A binder at this site on a cyanobacterial 4'-phosphopantetheinyl transferase domain-containing protein faces mixed chemistry: a strand whose backbone offers hydrogen bonds, aromatic rings to pack against, and acidic side chains that are costly to strip of water.

Target sequence: MDAVWSWWSIPSTQRRVLVAHITQPPTRADQRALSDSLTCRMFADAGQMVTADDIGRTIYGKPQLRNSPLHHSISNTGSLSIGVVGPDPIGIDVEVLDRPLRLASELLKRRMFASAAEATDCLEHWTLIQAWTAKEAVLKAAGLGLGGGLANVTIAPDGAAAWLHGSRYSLYLWTQEGFSVAVAEGIRG

Starting nanobody: QVQLQESGGGLVMTGGSLRLSCAVSGRTSNIAITAWFRQAPGKEREFVSGMNWNTGKTYSADSVKDRFTISRDKTKNTVYLQMNSLKPEDTAVYYCAATQFVYALKLLKSEYLQYWGQGTQVTVSS

Predicted starting complex, target first:
């Protein structure tokens, strides 16, 4: 599997996300190997040598590194795999900005928002994909895979924070290379 | 990198009109927001008008609302500021700016913009 490695700076921060551009759709085995390689590379950048044998999974299937105080998150979409590491609970999500929606927009809005009023306020500032990206990053930071529910996440009016079940997350939501990218970081460790 | 180059400034009479252009080049697929700011002598740079490239929504400061309109030509990668009913207090250097962040336009501050043009002078005479 051919990958081109690069780094994207999180705008206005010192933090970077590791990016793998791939030229072929990965098999499931290839995706697992790519995710492991991404993890090893970004932890090496953070000063910790990690092997594939060090990587476990939570009961929700999220990758979790044994014996490290650092947190990480990985996201994949089509031709891109992206990852981030940090000292606090962290989540990353990446989506193609112009991605066709698999569900009708109204059904997706009902899954994403607790009310029509929230949807209206949110979509005044962000596209549906951007709101999705932000909310997914928050759920990942909280470690809530299958049980999370996008409607439980509220994005602050300025787009720099979000809430889930009373907990605040810093939110970085930006565009890069035709992708919507979000990183969310908890402040309760 | 993103590069921004303003043009179209100049001298205009009170009540006149002027259209500023901002040519946007480089990694334009990274841009989420473009905005116009202005700075008069001895004053701080202030927000004038902004556009979210992903939603198409726009927002203008109250002082220029209904007189200034921001727009974009996607095929030319050019952002415009149409300024009508100009007043002497509109005299300033006008800057085009851009960012990758998807901030709410009405909360946009100059500190949030990553890329800046060199500016173009607009002078409104009596």
């Amino acid at each position: 599997m051919d990958a081109v490695w690069s780094w994207w700076s999180i705008p206005s921060t010192q933090r970077r996300v590791l990016v793998a551009h791939i030229t072929q759709p990965p098999t499931r085995a290839d995706q697992r190997a790519l995710s492991d390689s991404l993890t090893c590379r970004m932890f090496a950048d953070a000063g910790q040598m990690v092997t594939a044998d060090d990587i476990g999974r939570t009961i929700y299937g999220k990758p979790q590194l044994r014996n490290s105080p650092l947190h990480h998150s990985i996201s994949n979409t089509g031709s891109l795999s992206i990852g981030v590491v940090g000292p606090d609970p962290i989540g990353i999500d990446v989506e193609v900005l112009d991605r066709p929606l698999r569900l009708a927009s109204e059904l997706l809005k009902r899954r994403m928002f607790a009310s029509a009023a929230e949807a209206t306020d949110c979509l005044e500032h962000w596209t549906l994909i951007q709101a999705w990206t932000a909310k997914e990053a928050v759920l990942k930071a909280a470690g809530l895979g299958l049980g999370g529910g996008l409607a439980n996440v509220t994005i602050a009016p300025d787009g720099a924070a979000a809430w889930l079940h009373g907990s605040r997350y810093s939110l970085y939501l930006w565009t890069q290379e035709g992708f919507s990218v979000a990183v969310a970081e908890g402040i309760r460790g | 990198q993103v590069q921004l180059q303003e043009s179209g400034g100049g001298l205009v009479m009170t009540g006149g009109s002027l259209r500023l252009s901002c040519a946007v080049s480089g990694r334009t697929s990274n841009i989420a927001i473009t905005a116009w700011f202005r700075q008069a002598p001895g004053k701080e740079r202030e927000f004038v008008s902004g556009m979210n490239w992903n939603t198409g929504k726009t927002y203008s400061a109250d002082s220029v609302k209904d007189r200034f309109t921001i727009s974009r030509d996607k095929t030319k990668n050019t952002v415009y500021l149409q300024m009508n009913s100009l007043k002497p207090e509109d005299t300033a250097v006008y800057y085009c700016a851009a960012t990758q962040f998807v901030y709410a336009l009405k909360l946009l501050k100059s500190e949030y913009l990553q890329y800046w043009g060199q500016g173009t002078q607009v002078t409104v005479s009596s």

Nothing here is measured in a laboratory: structures and outcomes alike are computed. Numbering is sequential along each chain.

Initially, the binder's CDR3 residues Gln100 and Val102 pair backbones with target Thr175 and Leu173. CDR1 lies along target Thr175 to Glu177, while CDR2 meets target Glu124 to Gln130. Each variant makes replacements in the reference, the best binder so far, and is compared with it.

I31M+N54F+Q114V comes out far behind in the prediction. Phenylalanine cannot make the hydrogen bond that binder Asn54 forms with target Gln130, while the other two original residues only graze the target. No reliable complex emerges, so the cause stays uncertain.

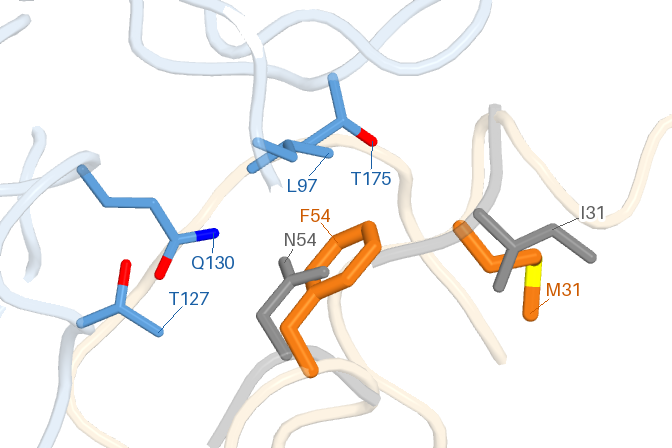
N54F and I31M near target Gln130 and Thr175, with old side chains gray, new ones orange and target residues blue. The close-ups each come from a single predicted structure, whose polar contacts are dashed; the discussion ignores those that don't recur across predictions.

With T55Y+F101Y+L107M, predicted binding is reduced. Binder Tyr55 gains a hydrogen bond to the backbone of target Leu123, and binder Tyr101 keeps its neighbors. However, binder Met107 and Asn54 lose target Pro157 and Gln130, respectively, which may outweigh the gain.

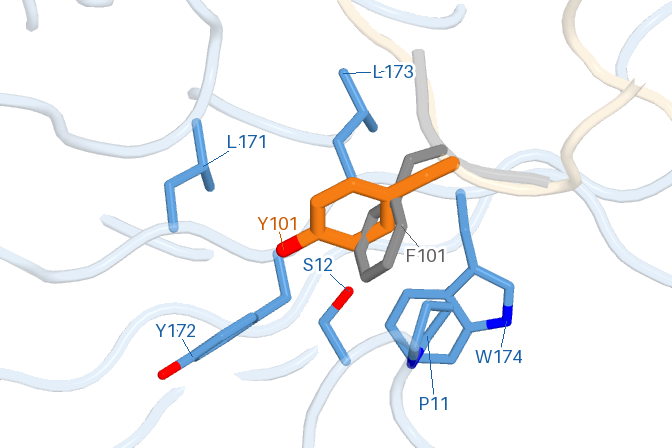
F101Y beside target Pro11, Tyr172 and Trp174.

Predicted affinity falls sharply with I31F+K57G+Q114E. Glycine removes the salt bridge from binder Lys57 to target Glu124, and glutamate brings negative charge to an acidic site. Either could matter, but the binder cannot be placed with confidence.

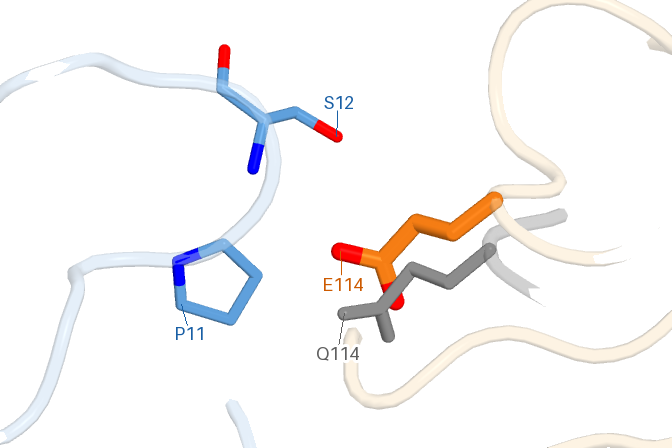
Q114E near target Pro11 and Ser12.

A32Q+K57R+Q114L is expected to be a much weaker binder, again without a dependable structure. Arginine preserves the charge, whereas glutamine may crowd the spot where the binder's small Ala32 rests on target Thr175.

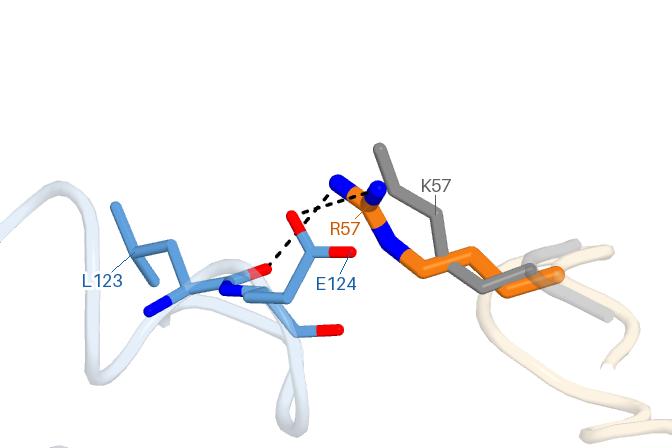
K57R beside target Leu123 and Glu124.

For A32T+Q100H+Y103K, predicted binding is weaker. Binder Thr32 and Lys103 gain hydrogen bonds to target Thr175 and the Asp158 backbone, respectively. Yet histidine loses glutamine's bond to target Gln176, and binder Val102 loses its bond to target Trp126. The new bonds apparently do not compensate.

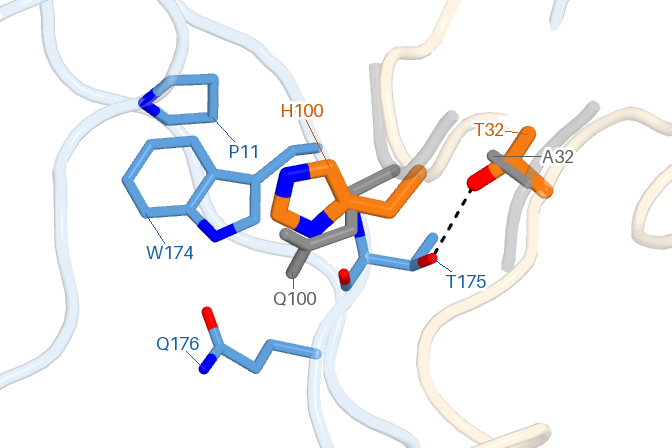
Q100H and A32T around target Trp174, Thr175 and Gln176.

F101L comes out ahead in the prediction and becomes the reference. Leucine retains the ring's contacts with target Pro11 and Tyr172 and adds Trp174. Nearby, binder Tyr103 reaches target Ala160, and binder Ala104 pairs backbones with target Asp158. The smaller, flexible side chain may let CDR3 settle closer.

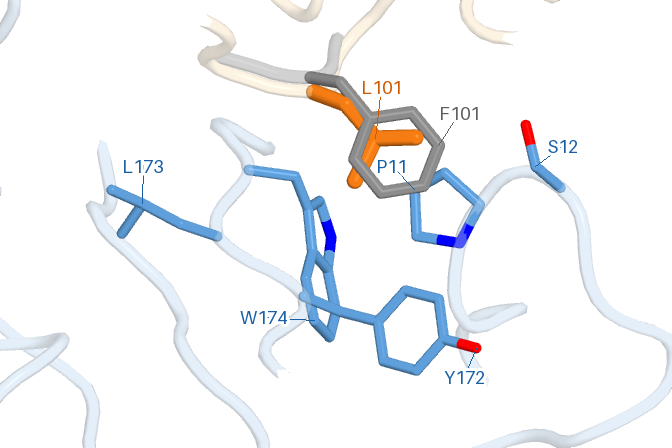
F101L among target Pro11, Tyr172 and Trp174.

With L101Y+Y103E+L107I, predicted binding is greatly reduced. A ring returns beside target Pro11, and glutamate replaces the tyrosine resting on target Ala160, possibly drawing repulsion from target Asp158. No trustworthy complex is available to check this.

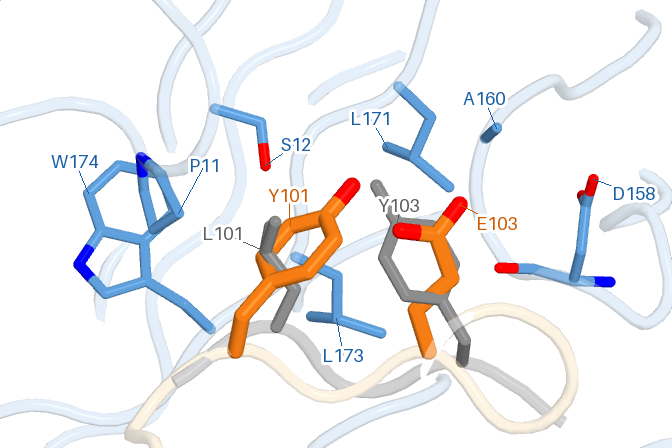
L101Y and Y103E near target Pro11, Asp158 and Ala160.

L101Y+Y103F+Y112F lands far behind in the prediction. Binder Tyr101 hydrogen-bonds to the backbone of target Pro11 but leaves target Trp174, while binder Phe103 and Ala104 lose target Ala160 and Asp158, respectively. This undoes the gains of F101L, implicating the ring at 101 without isolating it.

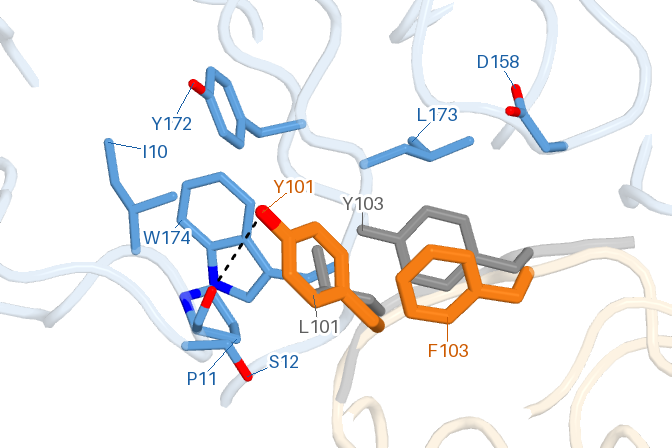
L101Y and Y103F with target Pro11, Asp158 and Tyr172.

A104P leaves predicted binding about unchanged and is not kept. Proline adds packing against target Trp126, but the backbone bond to target Asp158 disappears, and binder Leu101 loses target Tyr172 and Trp174. Gains and losses seem to cancel.

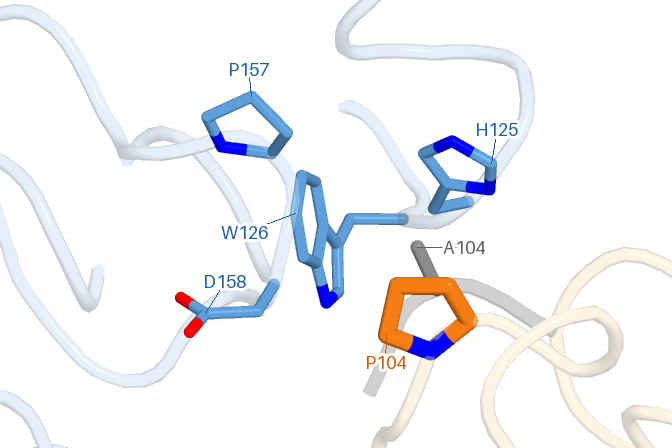
A104P among target His125, Trp126 and Asp158.

Predicted affinity rises with S29D+I31V+Y103R, and all three replacements carry forward. Where serine had no lasting contact, binder Asp29 makes backbone bonds to target Glu177 and Gly178. Binder Arg103 adds target Gly159 to the Ala160 contact, and its charge may suit this acidic loop. Binder Val31 remains peripheral, though the credit cannot be divided.

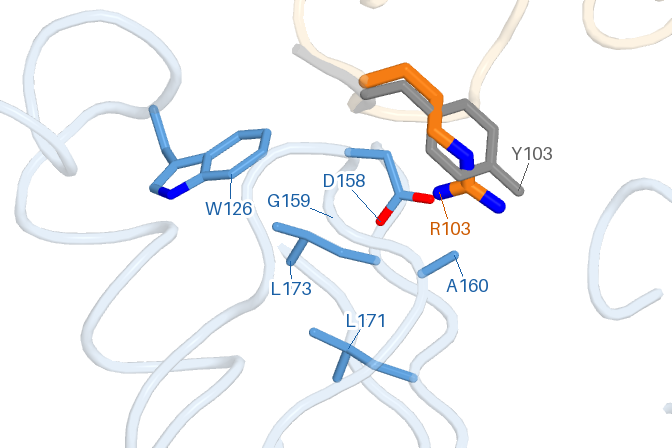
Y103R beside target Asp158, Gly159 and Ala160.

D29S+N30G+R103M comes out about level in the prediction, so the reference stands. Glycine gives up asparagine's contacts with target Gln176 and Glu177, and methionine shifts onto target Asp158. Added backbone bonds from CDR3 to target Trp126 and Pro157 may compensate, and arginine appears dispensable here.

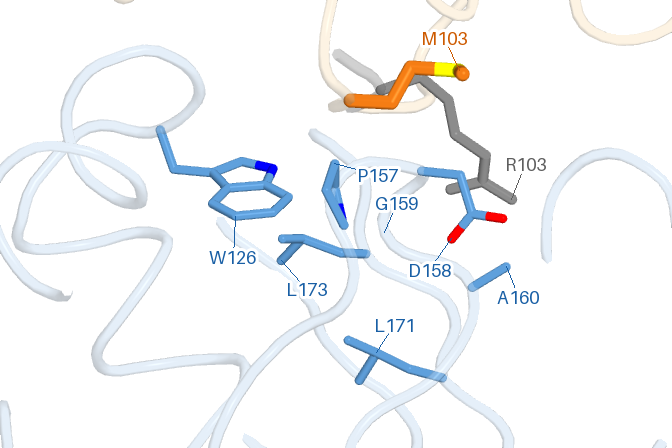
R103M near target Pro157, Asp158 and Ala160.

T55E+L101F+L107F is expected to be a weaker binder. Binder Glu55 loses threonine's packing on target Trp126, and binder Phe107 loses target Asp158, although binder Phe101 adds target Ser12. A carboxylate may also be unwelcome near target Glu124.

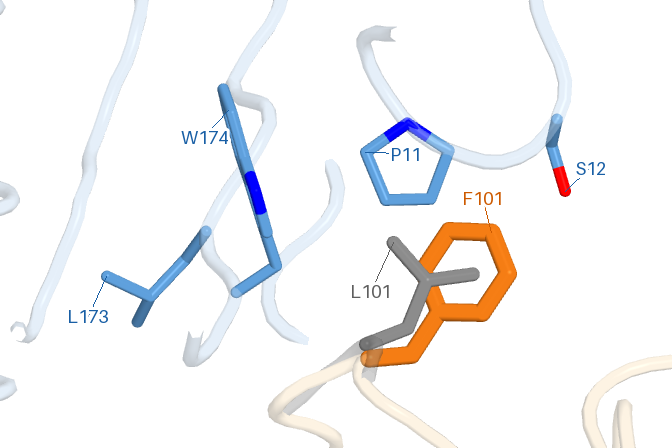
L101F beside target Pro11, Ser12 and Trp174.

Predicted binding is essentially unchanged by D29S+V31I+A104P+L107Y, which is not adopted. Binder Ser29 lets go of the backbone bonds to target Glu177 and Gly178, perhaps offset by binder Pro104 reaching target Asp158. Tyrosine covers target Pro157 and Asp158 as leucine does, suggesting room for a ring.

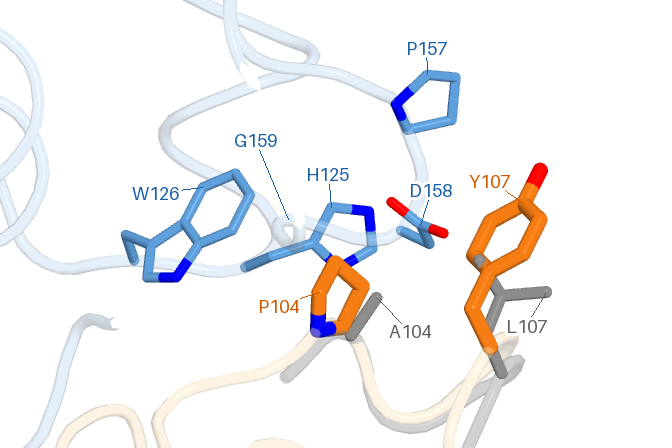
A104P and L107Y with target His125, Pro157 and Asp158.

With N52A+N54D+T55S+L101V, predicted affinity holds roughly steady and the reference stays. Valine still touches target Pro11, but CDR2 loses its hydrogen bonds to target His125 and Gln130 and its salt bridge to Glu124. The contacts do not explain why this costs so little.

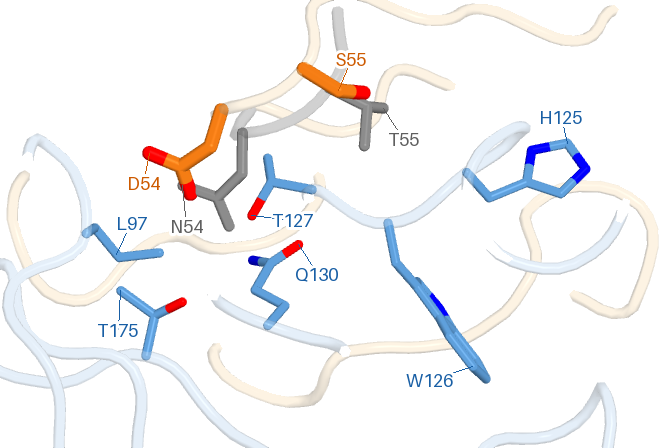
N54D and T55S near target Leu97, Thr127 and Gln130.

D29S+N30D+L101F+A104S comes out behind in the prediction. Binder Asp30 and Ser104 preserve the old contacts, and binder Phe101 adds target Ser12 and Tyr172. Losses include the backbone bond from binder position 29 to target Glu177 and binder Arg103's contact with target Ala160. These modest shifts offer no clear cause.

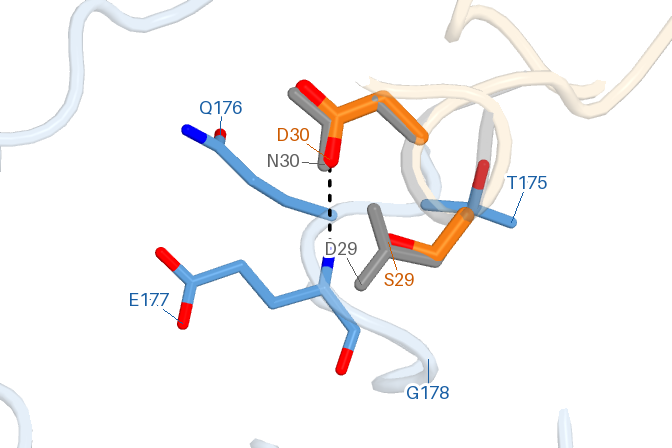
D29S and N30D along target Thr175 to Gly178.

Predicted binding is far weaker for A32H+Q100T+V102W, which yields no credible placement. All three original residues bond through their backbones to the target strand at Leu173 or Thr175. Bulky histidine and tryptophan could obstruct that pairing, and threonine is probably too short to reach target Gln176.

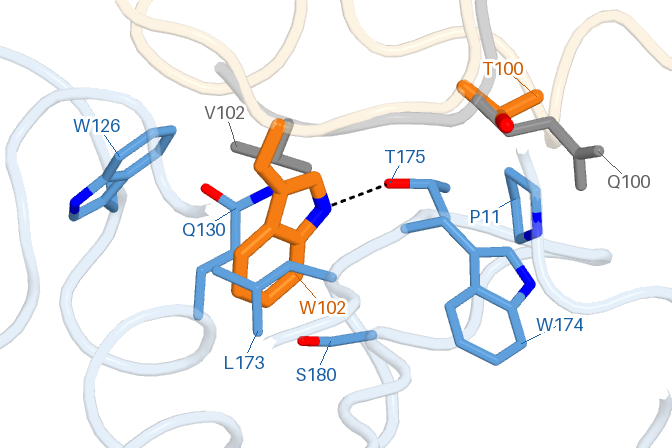
V102W and Q100T against target Trp126, Leu173 and Thr175.

With A32G+T55V+A104P+S110E, predicted binding is improved, making this the reference. Binder Gly32 keeps the backbone bond to target Thr175. Valine swaps threonine's hydroxyl for a methyl and extends its packing from target Trp126 and Thr127 to His125. Binder Pro104 adds target Asp158, while binder Glu110 makes no lasting contact. Binder Val102 and Arg103 gain hydrogen bonds to target Trp126 and Leu171, respectively, though the valine sheds some packing. A snugger fit around target His125 is plausible, but no single replacement can be credited.

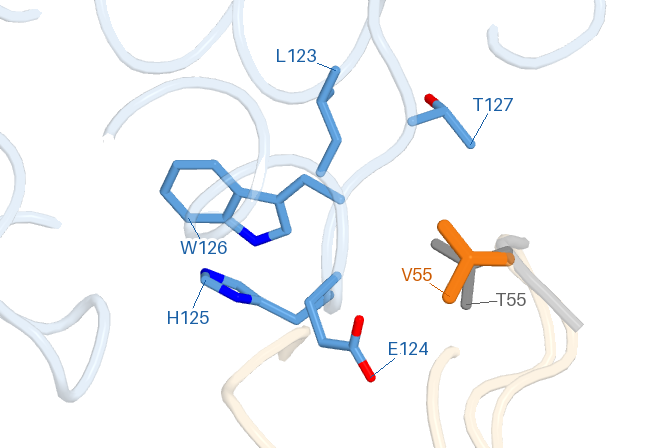
T55V beside target His125, Trp126 and Thr127.

Predicted affinity falls steeply with D29G+L101F+R103Q. Binder Gly29 still makes backbone bonds, but binder Phe101 trades target Tyr172 for Ser12, and glutamine loses arginine's hold on target Ala160 and Leu171. Binder Val102 no longer pairs with target Leu173, suggesting that CDR3 is displaced.

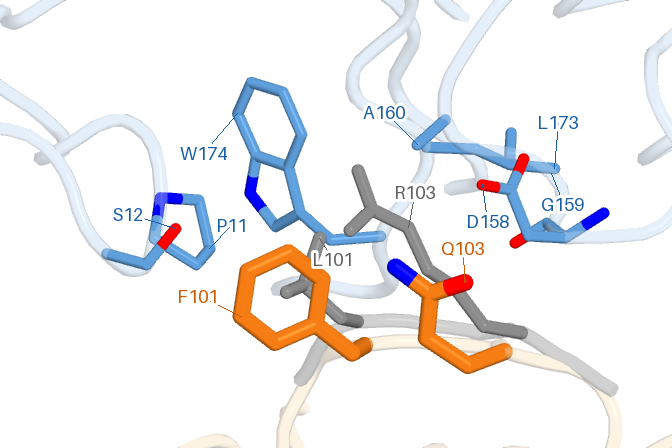
L101F and R103Q near target Pro11, Ser12 and Ala160.

The best design overall carries S29D+I31V+A32G+T55V+F101L+Y103R+A104P+S110E. It comes out far ahead of the start in the prediction, with a confidently modelled interface that includes a salt bridge from binder Arg27 to target Glu177.

Final sequence: QVQLQESGGGLVMTGGSLRLSCAVSGRTDNVGITAWFRQAPGKEREFVSGMNWNVGKTYSADSVKDRFTISRDKTKNTVYLQMNSLKPEDTAVYYCAATQLVRPLKLLKEEYLQYWGQGTQVTVSS

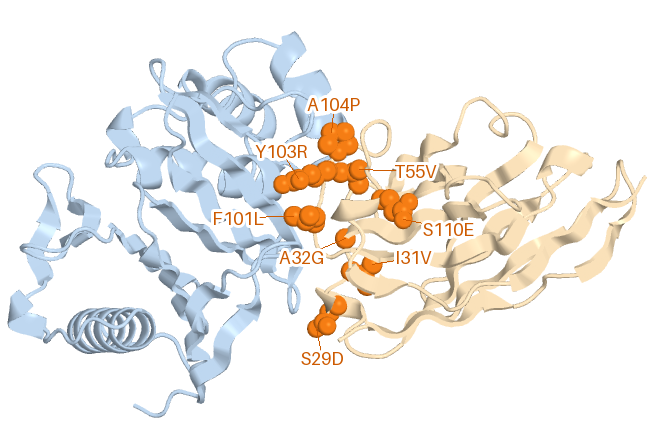
The final complex, with the target pale blue, the binder pale orange and side chains that differ from the start as orange spheres.

The predictions favor a binder that pairs its backbone with target Leu173 and Thr175 through Val102 and Gln100, with binder positions 29, 30 and 32 extending the bonding along target Thr175 to Glu177. The clearest side-chain preference is leucine over phenylalanine at binder position 101, against target Pro11. Less certainly, because they arrive in combinations, the predictions favor a tiny residue at binder position 32, valine at 55 and arginine at 103. Proline is tolerated at binder position 104, as are leucine or tyrosine at 107 and some loss of CDR2's polar contacts. The features to avoid, mostly inferred from combined replacements, are rings at binder position 101, bulk at 32 or 102, loss of Gln100, and glutamate at 55 or 103.